# Nanobody design against the Head Tail Connector Protein

Target, the Head Tail Connector Protein: MEQKLILALLKAKLGISGTFRDEYLNHLILSVQDEIKKQKKIKLDINRYDHMDFLIDYSAFRYDNRDNNILMPKHLQYRLHNLLLENLRSDVDVE

Starting nanobody (both chains are numbered sequentially, with no antibody scheme): QVQLVETGGGLVQAGGSLRLSCAASGNAFGIYIMGWYRQAPGKQRELVAAILRSGIAAYADSVQGRFTISRDNAKNAVYLQMNSLTPEDTAVYFCNARSSGRPPTSGGNVYWGQGTQVTVSS

Structure prediction before any mutation:
């Protein structure tokens, strides 16, 4: 259910219709989630607006730049940094 | 707490049209996505359409071009115009809303309506 929503939103953001790219886009969404989990230790929670919005925007960026090896743009880096800071604060507050 | 109320379901012949409405009541502040899901007997609930506060709309491929989702942000209401209906569209249609937790520790919430039956006869 959630995978279909994320895919539909990504397709809407990219202006893509039809199912031709669905498999690629699903792999890209999973790749973004895995990248963030492995490199930043953040499991993106699609029930949080800030996490879902970042997932869609970074996945769209990765799609638009799929033929190049372009680094994450600064505005997405700042948003990710803020998510990281919030996760560290939440870990402390749980104690 | 948000309550979602669906209206507009019913019986229609194939090729006909229906318009579903859903209004959010209660503490509806922070709703960023509203949408429609449906569940036919013996099937899993599936996405039909979703719309962001910005107005960007996403559709399942099976309804693209036949259904139109829209929203009224002031009323926290969402609408689904369903045209060119076929018996395969027969299902219970559920309104869905997602709110954002502005404090990160609050998280967001997912809300569901009770559902409205849409039946499309041959």
């Amino acid at each position: 259910m959630e995978q279909k929503l994320i895919l539909a939103l990504l397709k809407a953001k990219l202006g893509i219709s039809g199912t031709f790219r669905d498999e690629y886009l699903n792999h890209l969404i999973l790749s973004v989630q895995d990248e963030i989990k492995k490199q930043k230790k953040i499991k993106l929670d699609i029930n949080r607006y800030d996490h879902m919005d970042f997932l869609i925007d970074y996945s769209a960026f990765r799609y638009d730049n799929r033929d190049n090896n372009i680094l994450m743009p600064k505005h997405l880096q700042y948003r990710l940094h803020n998510l990281l800071l919030e996760n560290l604060r939440s870990d402390v507050d749980v104690e | 707490q948000v309550q979602l109320v669906e209206t507009g379901g019913g019986l229609v012949q194939a090729g006909g049209s229906l318009r579903l409405s859903c209004a959010a009541s209660g503490n509806a502040f922070g709703i960023y996505i509203m949408g429609w899901y449906r569940q036919a007997p013996g099937k899993q609930r599936e996405l039909v359409a979703a719309i962001l506060r910005s107005g960007i709309a996403a559709y399942a491929d099976s309804v693209q071009g036949r259904f139109t989702i829209s929203r009224d942000n002031a009323k926290n209401a969402v609408y689904l115009q369903m045209n060119s209906l076929t018996p395969e569209d027969t299902a219970v249609y559920f309104c869905n809303a997602r709110s954002s937790g502005r404090p990160p520790t609050s998280g967001g919430n997912v809300y569901w309506g009770q559902g409205t039956q849409v039946t499309v006869s041959s």

All structures and binding outcomes here are computed predictions, and none has been measured experimentally.

## 1. A57->Y + R98->N

Binder A57 in CDR2 grazes target A12, while R98 in CDR3 forms a salt bridge with target E2, packs against L5 and hydrogen-bonds to N47. Predicted affinity decreases, so the starting design remains the current lead. The mutant has no reliable pose. Asparagine lacks arginine's charge and reach, a plausible cause, though the bulky tyrosine could also contribute.

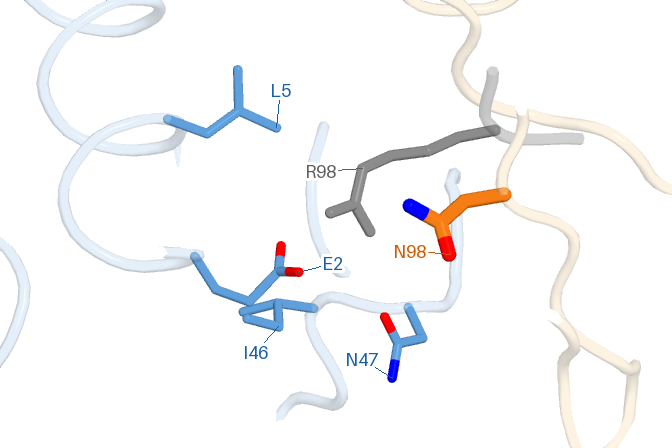
Binder R98->N beside target E2, L5, I46 and N47, with the old side chain gray, the new one orange and the target blue. In every panel, a dashed line is a polar contact in that particular model; some don't hold up in repeat predictions, and the text doesn't count them.

## 2. R98->I + P104->F

Binder R98 is replaced again, along with P104, a CDR3 residue that brushes target R48 and E86. Predicted affinity again decreases, and the binder cannot be placed with confidence. Isoleucine can neither pair with target E2 nor hydrogen-bond through its side chain, and removing proline may loosen the loop.

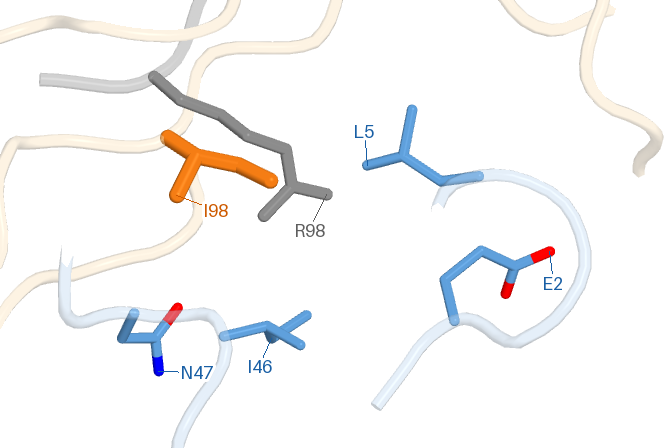
R98->I beside target E2, L5, I46 and N47.

## 3. N109->K

Binder N109 in CDR3 has no lasting contact with the target. Predicted affinity increases, and this mutant becomes the current lead. The lysine makes no steady contact either, but binder P103 now packs against target R48 and E86. The effect may be indirect, through the shape of the loop.

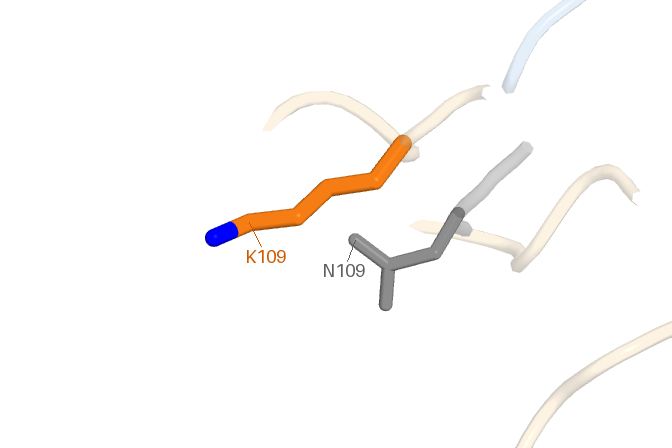
N109->K, with no target residue near enough to draw.

## 4. Y32->F + L52->M

Binder Y32 in CDR1 hydrogen-bonds to the backbone of target I46 and packs against target Y49 and M52. Binder L52 in CDR2 rests on target L9. With this pair predicted affinity increases, and both mutations are carried forward.

F32 gives up the hydrogen bond but adds target N47 to its packing partners. The methionine stays on target L9, while binder P103 loses target R48. A nonpolar ring or a more flexible chain may fit this largely hydrophobic surface better, but their effects cannot be separated.

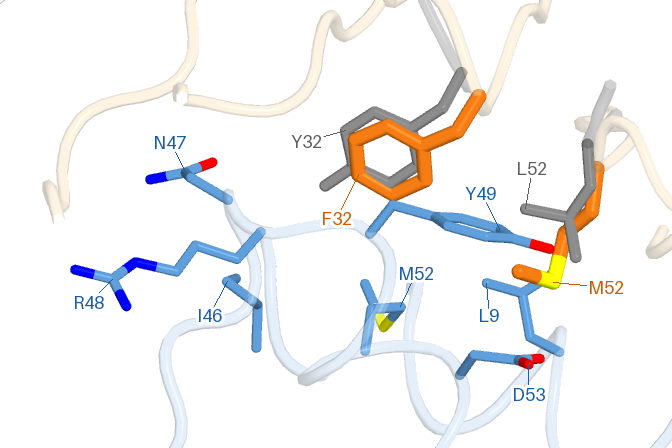
Y32->F + L52->M among target L9, I46, N47, R48, Y49, M52 and D53.

## 5. F32->V + S106->D

Binder F32 lies against target N47, Y49 and M52, and S106 in CDR3 skims target D45 and R48. Predicted affinity decreases. Valine retains only Y49, the aspartate finds no steady partner, and the pose shifts. Binder P104 gains target S90, but binder D61 loses its salt bridge to target K11 and binder S100 comes off target Y49. The branched valine may fit poorly, or the new charge may disturb the loop.

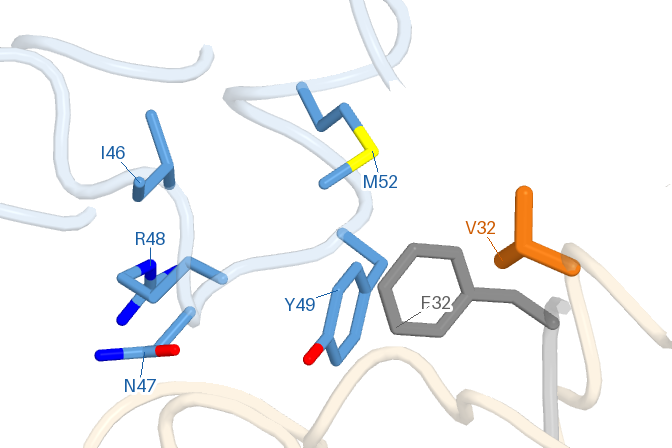
F32->V beside target I46, N47, R48, Y49 and M52.

## 6. S99->A

Binder S99 in CDR3 only brushes target N47. Predicted affinity is essentially unchanged, so the current lead keeps its serine. Alanine makes the same marginal contact, suggesting that the hydroxyl contributes little.

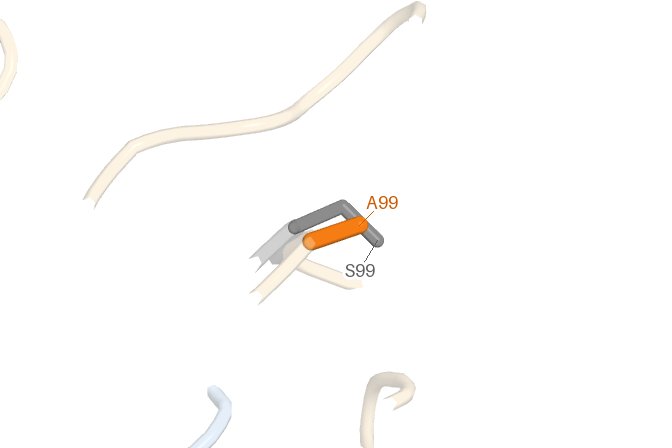
S99->A, with no target residue in drawing range.

## 7. R98->K + S106->G + G108->D

All three sites are in CDR3. Binder R98 engages target E2, L5 and N47, S106 skims target D45 and R48, and G108 grazes target N47. The result is a decrease in predicted affinity.

Lysine keeps the hydrogen bond to N47 and packs on target M52, but loses E2 and L5. Binder D108 gains a salt bridge with target R48, while G106 has no steady contact. Binder S100 also lets go of target Y49, and P103 of target E86. Positive charge alone apparently cannot reproduce the contacts of arginine's longer, forked side chain, though any of the mutations could be responsible for the decrease.

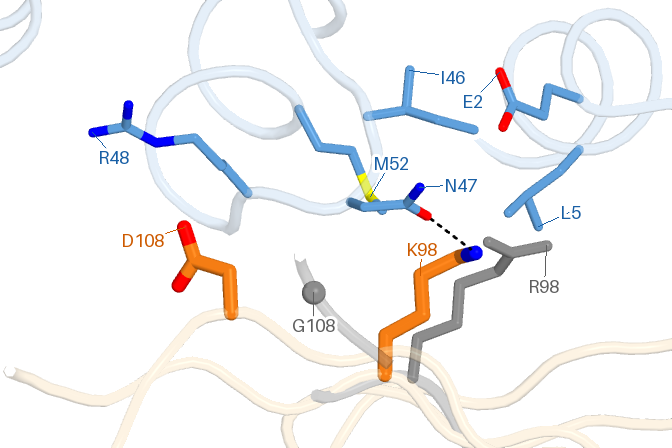
R98->K + G108->D among target E2, L5, I46, N47, R48 and M52.

## 8. P103->R

Binder P103 in CDR3 packs against target E86. Predicted affinity holds steady, and the mutation is not kept. The arginine hydrogen-bonds to the backbone of target S90 instead. Elsewhere, binder I33 gains target L5 and L9, and binder M52 gains target Y49. These gains may merely offset the loss of proline's packing and rigidity.

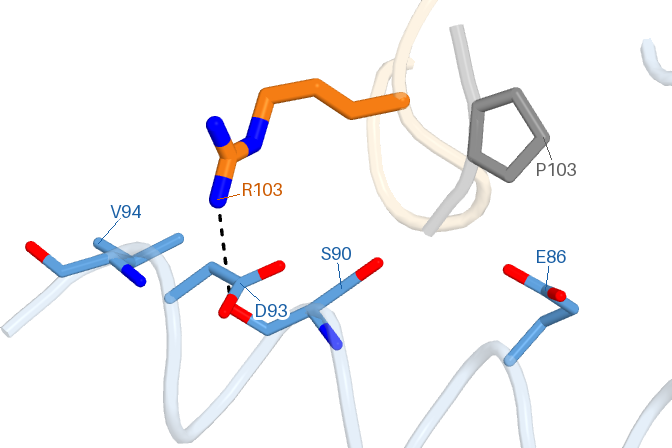
P103->R near target E86, S90, D93 and V94.

## 9. F32->I + T105->N

Binder F32 covers target N47, Y49 and M52, while T105 in CDR3 lightly touches target R48 and D93. Predicted affinity decreases for this mutant. Isoleucine keeps only Y49, and the asparagine has no steady partner. The salt bridge from binder D61 to target K11 disappears, as does the hydrogen bond from binder S100 to the target Y49 backbone. The resemblance to the valine mutant suggests that branching near the backbone suits position 32 poorly, although neither mutation is tested alone.

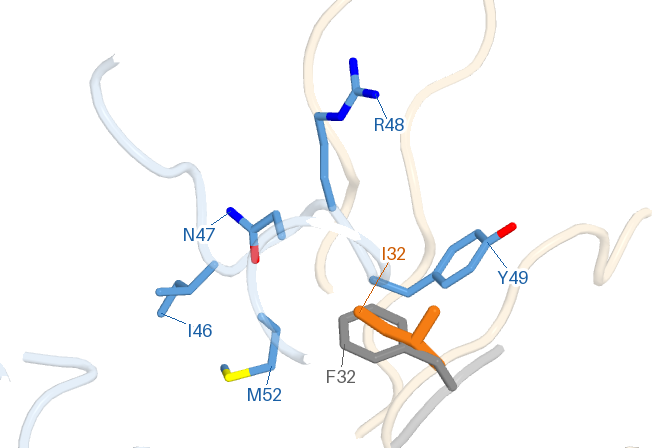
F32->I beside target I46, N47, R48, Y49 and M52.

## 10. P103->H + S106->E

Binder P103 rests on target E86, and S106 sits loosely by target D45 and R48. There is no appreciable change in predicted affinity, and the current lead stands. Histidine only grazes R48, while E106 makes a backbone hydrogen bond with it. This stretch of CDR3 seems able to trade one modest contact for another.

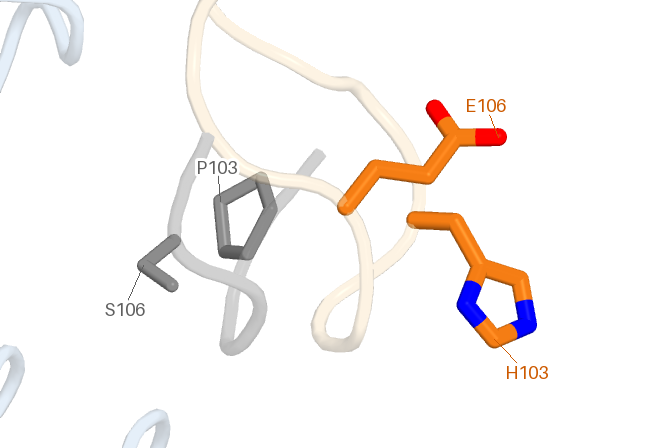
P103->H + S106->E, with the old binder laid onto the new pose and no target residue near enough to draw.

## 11. A50->F + S100->L + G108->S

Binder A50 in CDR2 grazes target L5, and G108 grazes target N47. Binder S100 in CDR3 packs against target Y49 and hydrogen-bonds to its backbone. Predicted affinity decreases sharply, and no dependable pose emerges. Each mutation enlarges a small residue near the target, so crowding is plausible, and leucine also removes serine's hydroxyl.

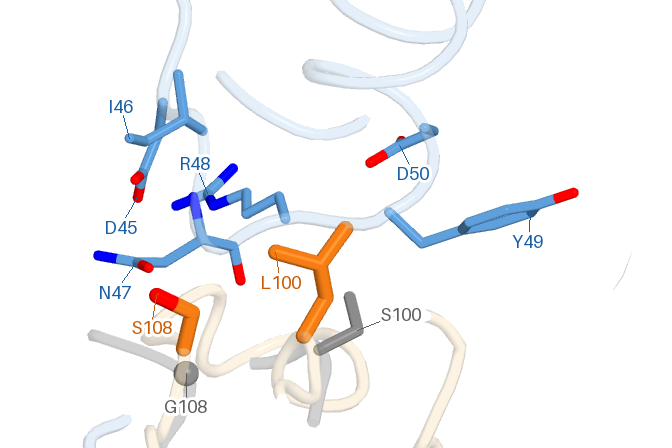
S100->L + G108->S laid onto the earlier design's pose, near target D45, I46, N47, R48, Y49 and D50.

## 12. K109->R

Binder K109 has no persistent target partner. Predicted affinity stays about level, and lysine is retained. Arginine finds no steady partner either, so the two positive side chains appear interchangeable here.

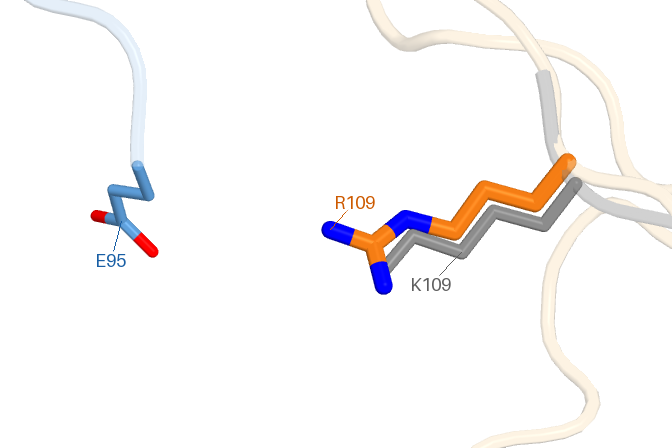
K109->R near target E95.

## 13. A58->S + G101->K

Binder A58 in CDR2 packs against target A8 and L9, and G101 in CDR3 forms a backbone-to-backbone hydrogen bond with target N47. A large decrease in predicted affinity follows, leaving the binder's placement uncertain. Serine brings a polar group to a nonpolar patch, and lysine may obstruct the close backbone approach that glycine allows. Either could account for the loss.

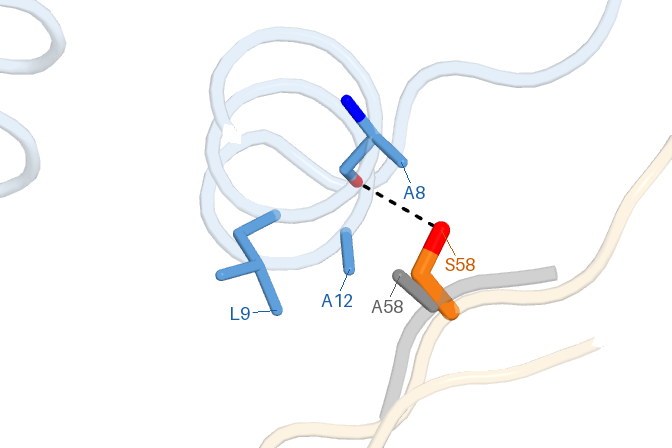
A58->S beside target A8, L9 and A12.

## 14. G108->L

Binder G108 makes only glancing contact with target N47. Predicted affinity decreases steeply, and the mutant has no trustworthy pose. So faint a contact does not explain the loss. The loop may need glycine's backbone freedom or small size, which would also fit the decreases in the mutants carrying aspartate or serine here.

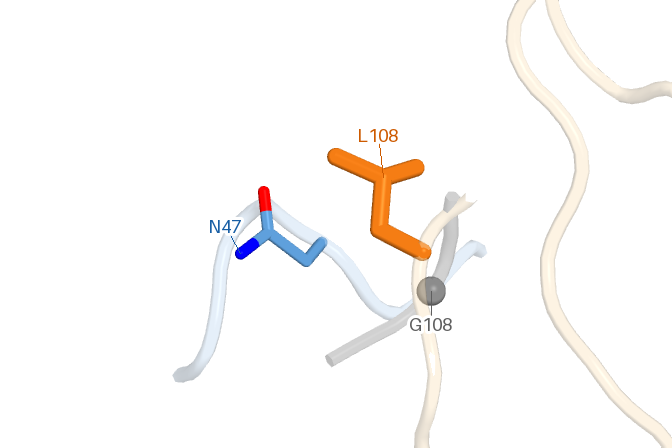
G108->L beside target N47.

## 15. T105->H

Binder T105 sits at the fringe of target R48 and D93. Predicted affinity hardly moves, so the current lead is unchanged. Histidine makes no lasting contact, and threonine's light touch appears dispensable.

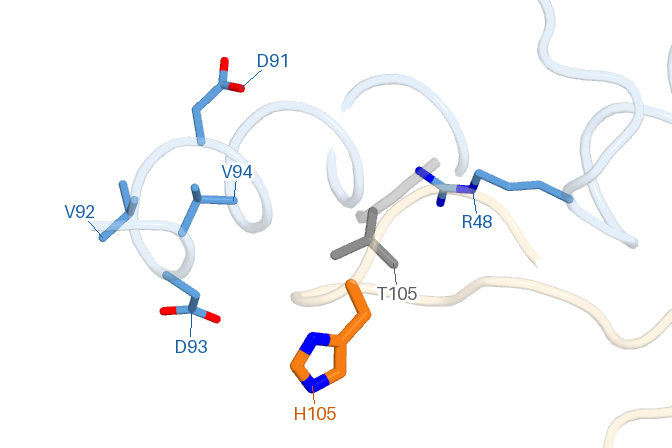
T105->H near target R48, D91, V92, D93 and V94.

## 16. F32->H + M52->F + A58->V

Binder F32 packs against target N47, Y49 and M52, binder M52 against target L9, and binder A58 against target A8 and L9. Predicted affinity decreases greatly, with no convincing pose. A rigid ring and a branched valine may together overcrowd target L9, while histidine makes position 32 more polar. Their separate effects are unknown.

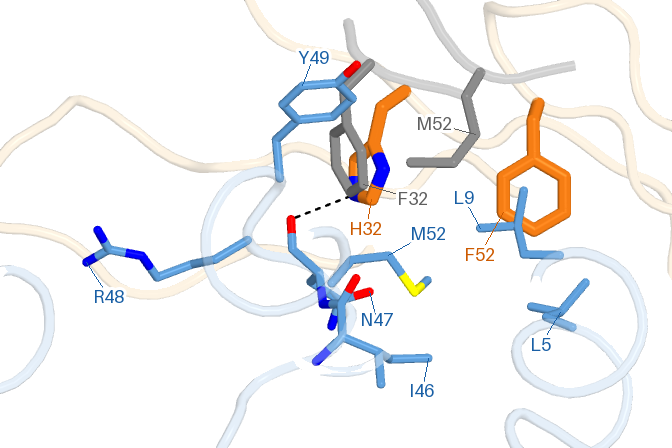
F32->H + M52->F among target L5, L9, I46, N47, R48, Y49 and M52.

## 17. A57->I + T105->Y

Binder A57 grazes target A12, and T105 brushes target R48 and D93. Predicted affinity increases, making this mutant the current lead.

Isoleucine still only grazes A12, but the tyrosine packs against target R48 and Y49. Binder I56 gains target L9 and framework R45 gains target M1, while binder P103 leaves target E86. A broad ring suits packing against arginine and tyrosine, though I57 could also help by repositioning its neighbor in CDR2.

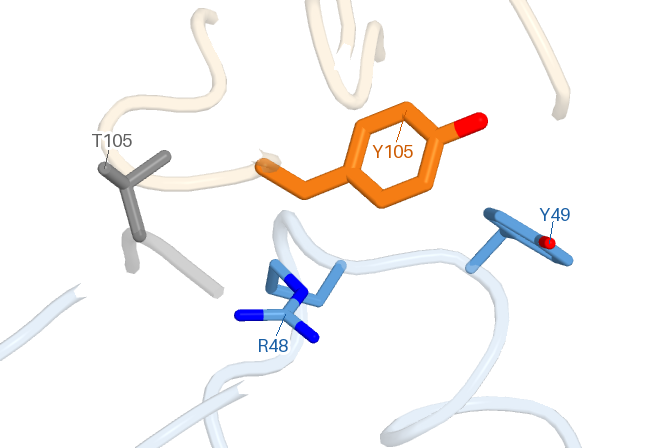
T105->Y beside target R48 and Y49, with the old binder laid onto the new pose.

## 18. M52->R + S106->E

Binder M52 packs against target L9, and S106 now lightly touches target S90. Predicted affinity decreases substantially. The arginine keeps L9 and adds a salt bridge with target D53, while the glutamate has no steady partner. Binder I33 gains target L5, but binder I56 loses target L9.

Placing a charge beside a hydrophobic patch may cost more than the salt bridge repays. E106 is tolerated in mutant 10, which points toward the arginine, although the surrounding sequence differs.

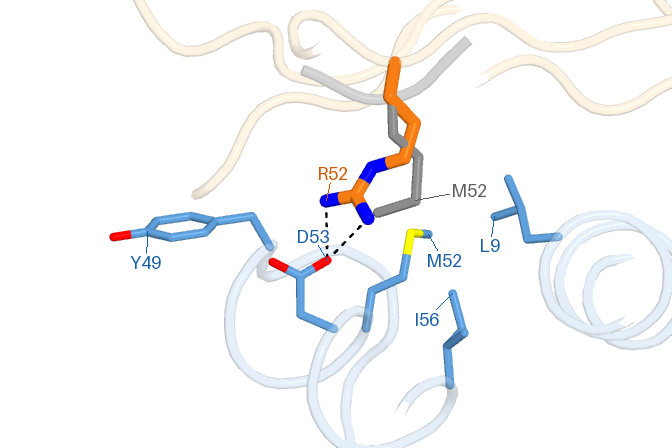
Binder M52->R among target L9, Y49, M52, D53 and I56.

## 19. F32->A + P103->R + Y105->M

Binder F32 packs against target N47, R48, Y49 and M52, and Y105 against target R48 and Y49. Binder P103 now has no steady contact. Predicted affinity increases, and all three mutations enter the current lead.

A32 retains target N47 and Y49, R103 grazes target D93, and M105 packs against target N87 and S90 instead of R48 and Y49. Binder M52 gains target M52 and D53, and binder R53 gains target Y49. Binder I56 loses target L9, D61 loses target G18, and S100 loses its hydrogen bond to the target Y49 backbone. Alanine may make room for CDR2 to settle closer while methionine reaches another patch, but no single mutation can be credited.

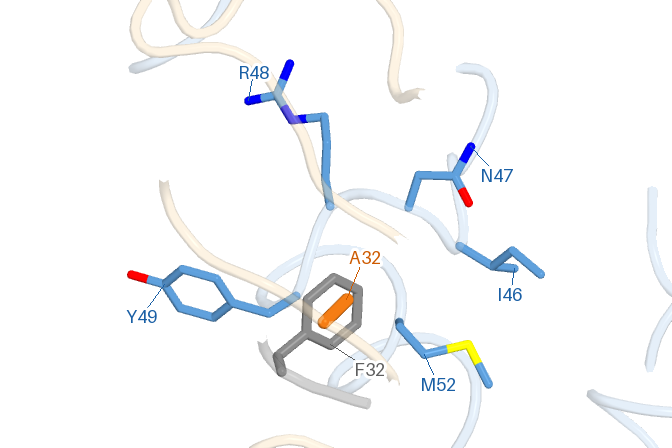
F32->A beside target I46, N47, R48, Y49 and M52.

Mutant 19 is the best design overall, with a confidently modelled interface and a large increase in predicted affinity over the start. It carries Y32->A + L52->M + A57->I + P103->R + T105->M + N109->K.

Final sequence: QVQLVETGGGLVQAGGSLRLSCAASGNAFGIAIMGWYRQAPGKQRELVAAIMRSGIIAYADSVQGRFTISRDNAKNAVYLQMNSLTPEDTAVYFCNARSSGRRPMSGGKVYWGQGTQVTVSS

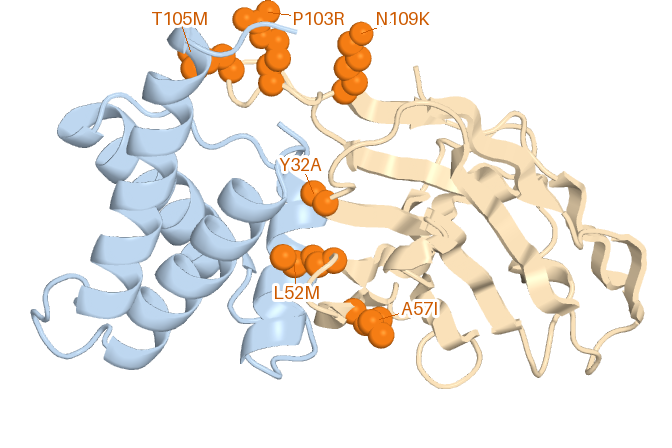
The final complex, with the target pale blue, the binder pale orange and side chains that differ from the start as orange spheres.

The predictions favor nonpolar cover for the target's helical face around L5, A8, L9 and M52, supplied by binder I33, L47, M52 and A58. They favor arginine at binder 98, where it pairs with target E2, packs against L5 and I46, and hydrogen-bonds to N47. Along the target loop from D45 to R48, binder S100, P104 and G108 make hydrogen bonds involving backbone atoms, so small residues at 100, 101 and 108 and proline at 104 look worth keeping.

Binder 32 meets target N47 and Y49, and both phenylalanine and alanine appear there in improved mutants. Position 105 accommodates tyrosine or methionine, 109 favors a positive side chain, and 99 and 103 are permissive.

The clearest change to avoid is leucine at binder 108. Evidence from combined mutations also argues against replacing R98 or A58, putting valine, isoleucine or histidine at 32, or placing arginine or phenylalanine at 52. A new salt bridge alone is no sign of improvement, since both mutants that gain one decrease in predicted affinity.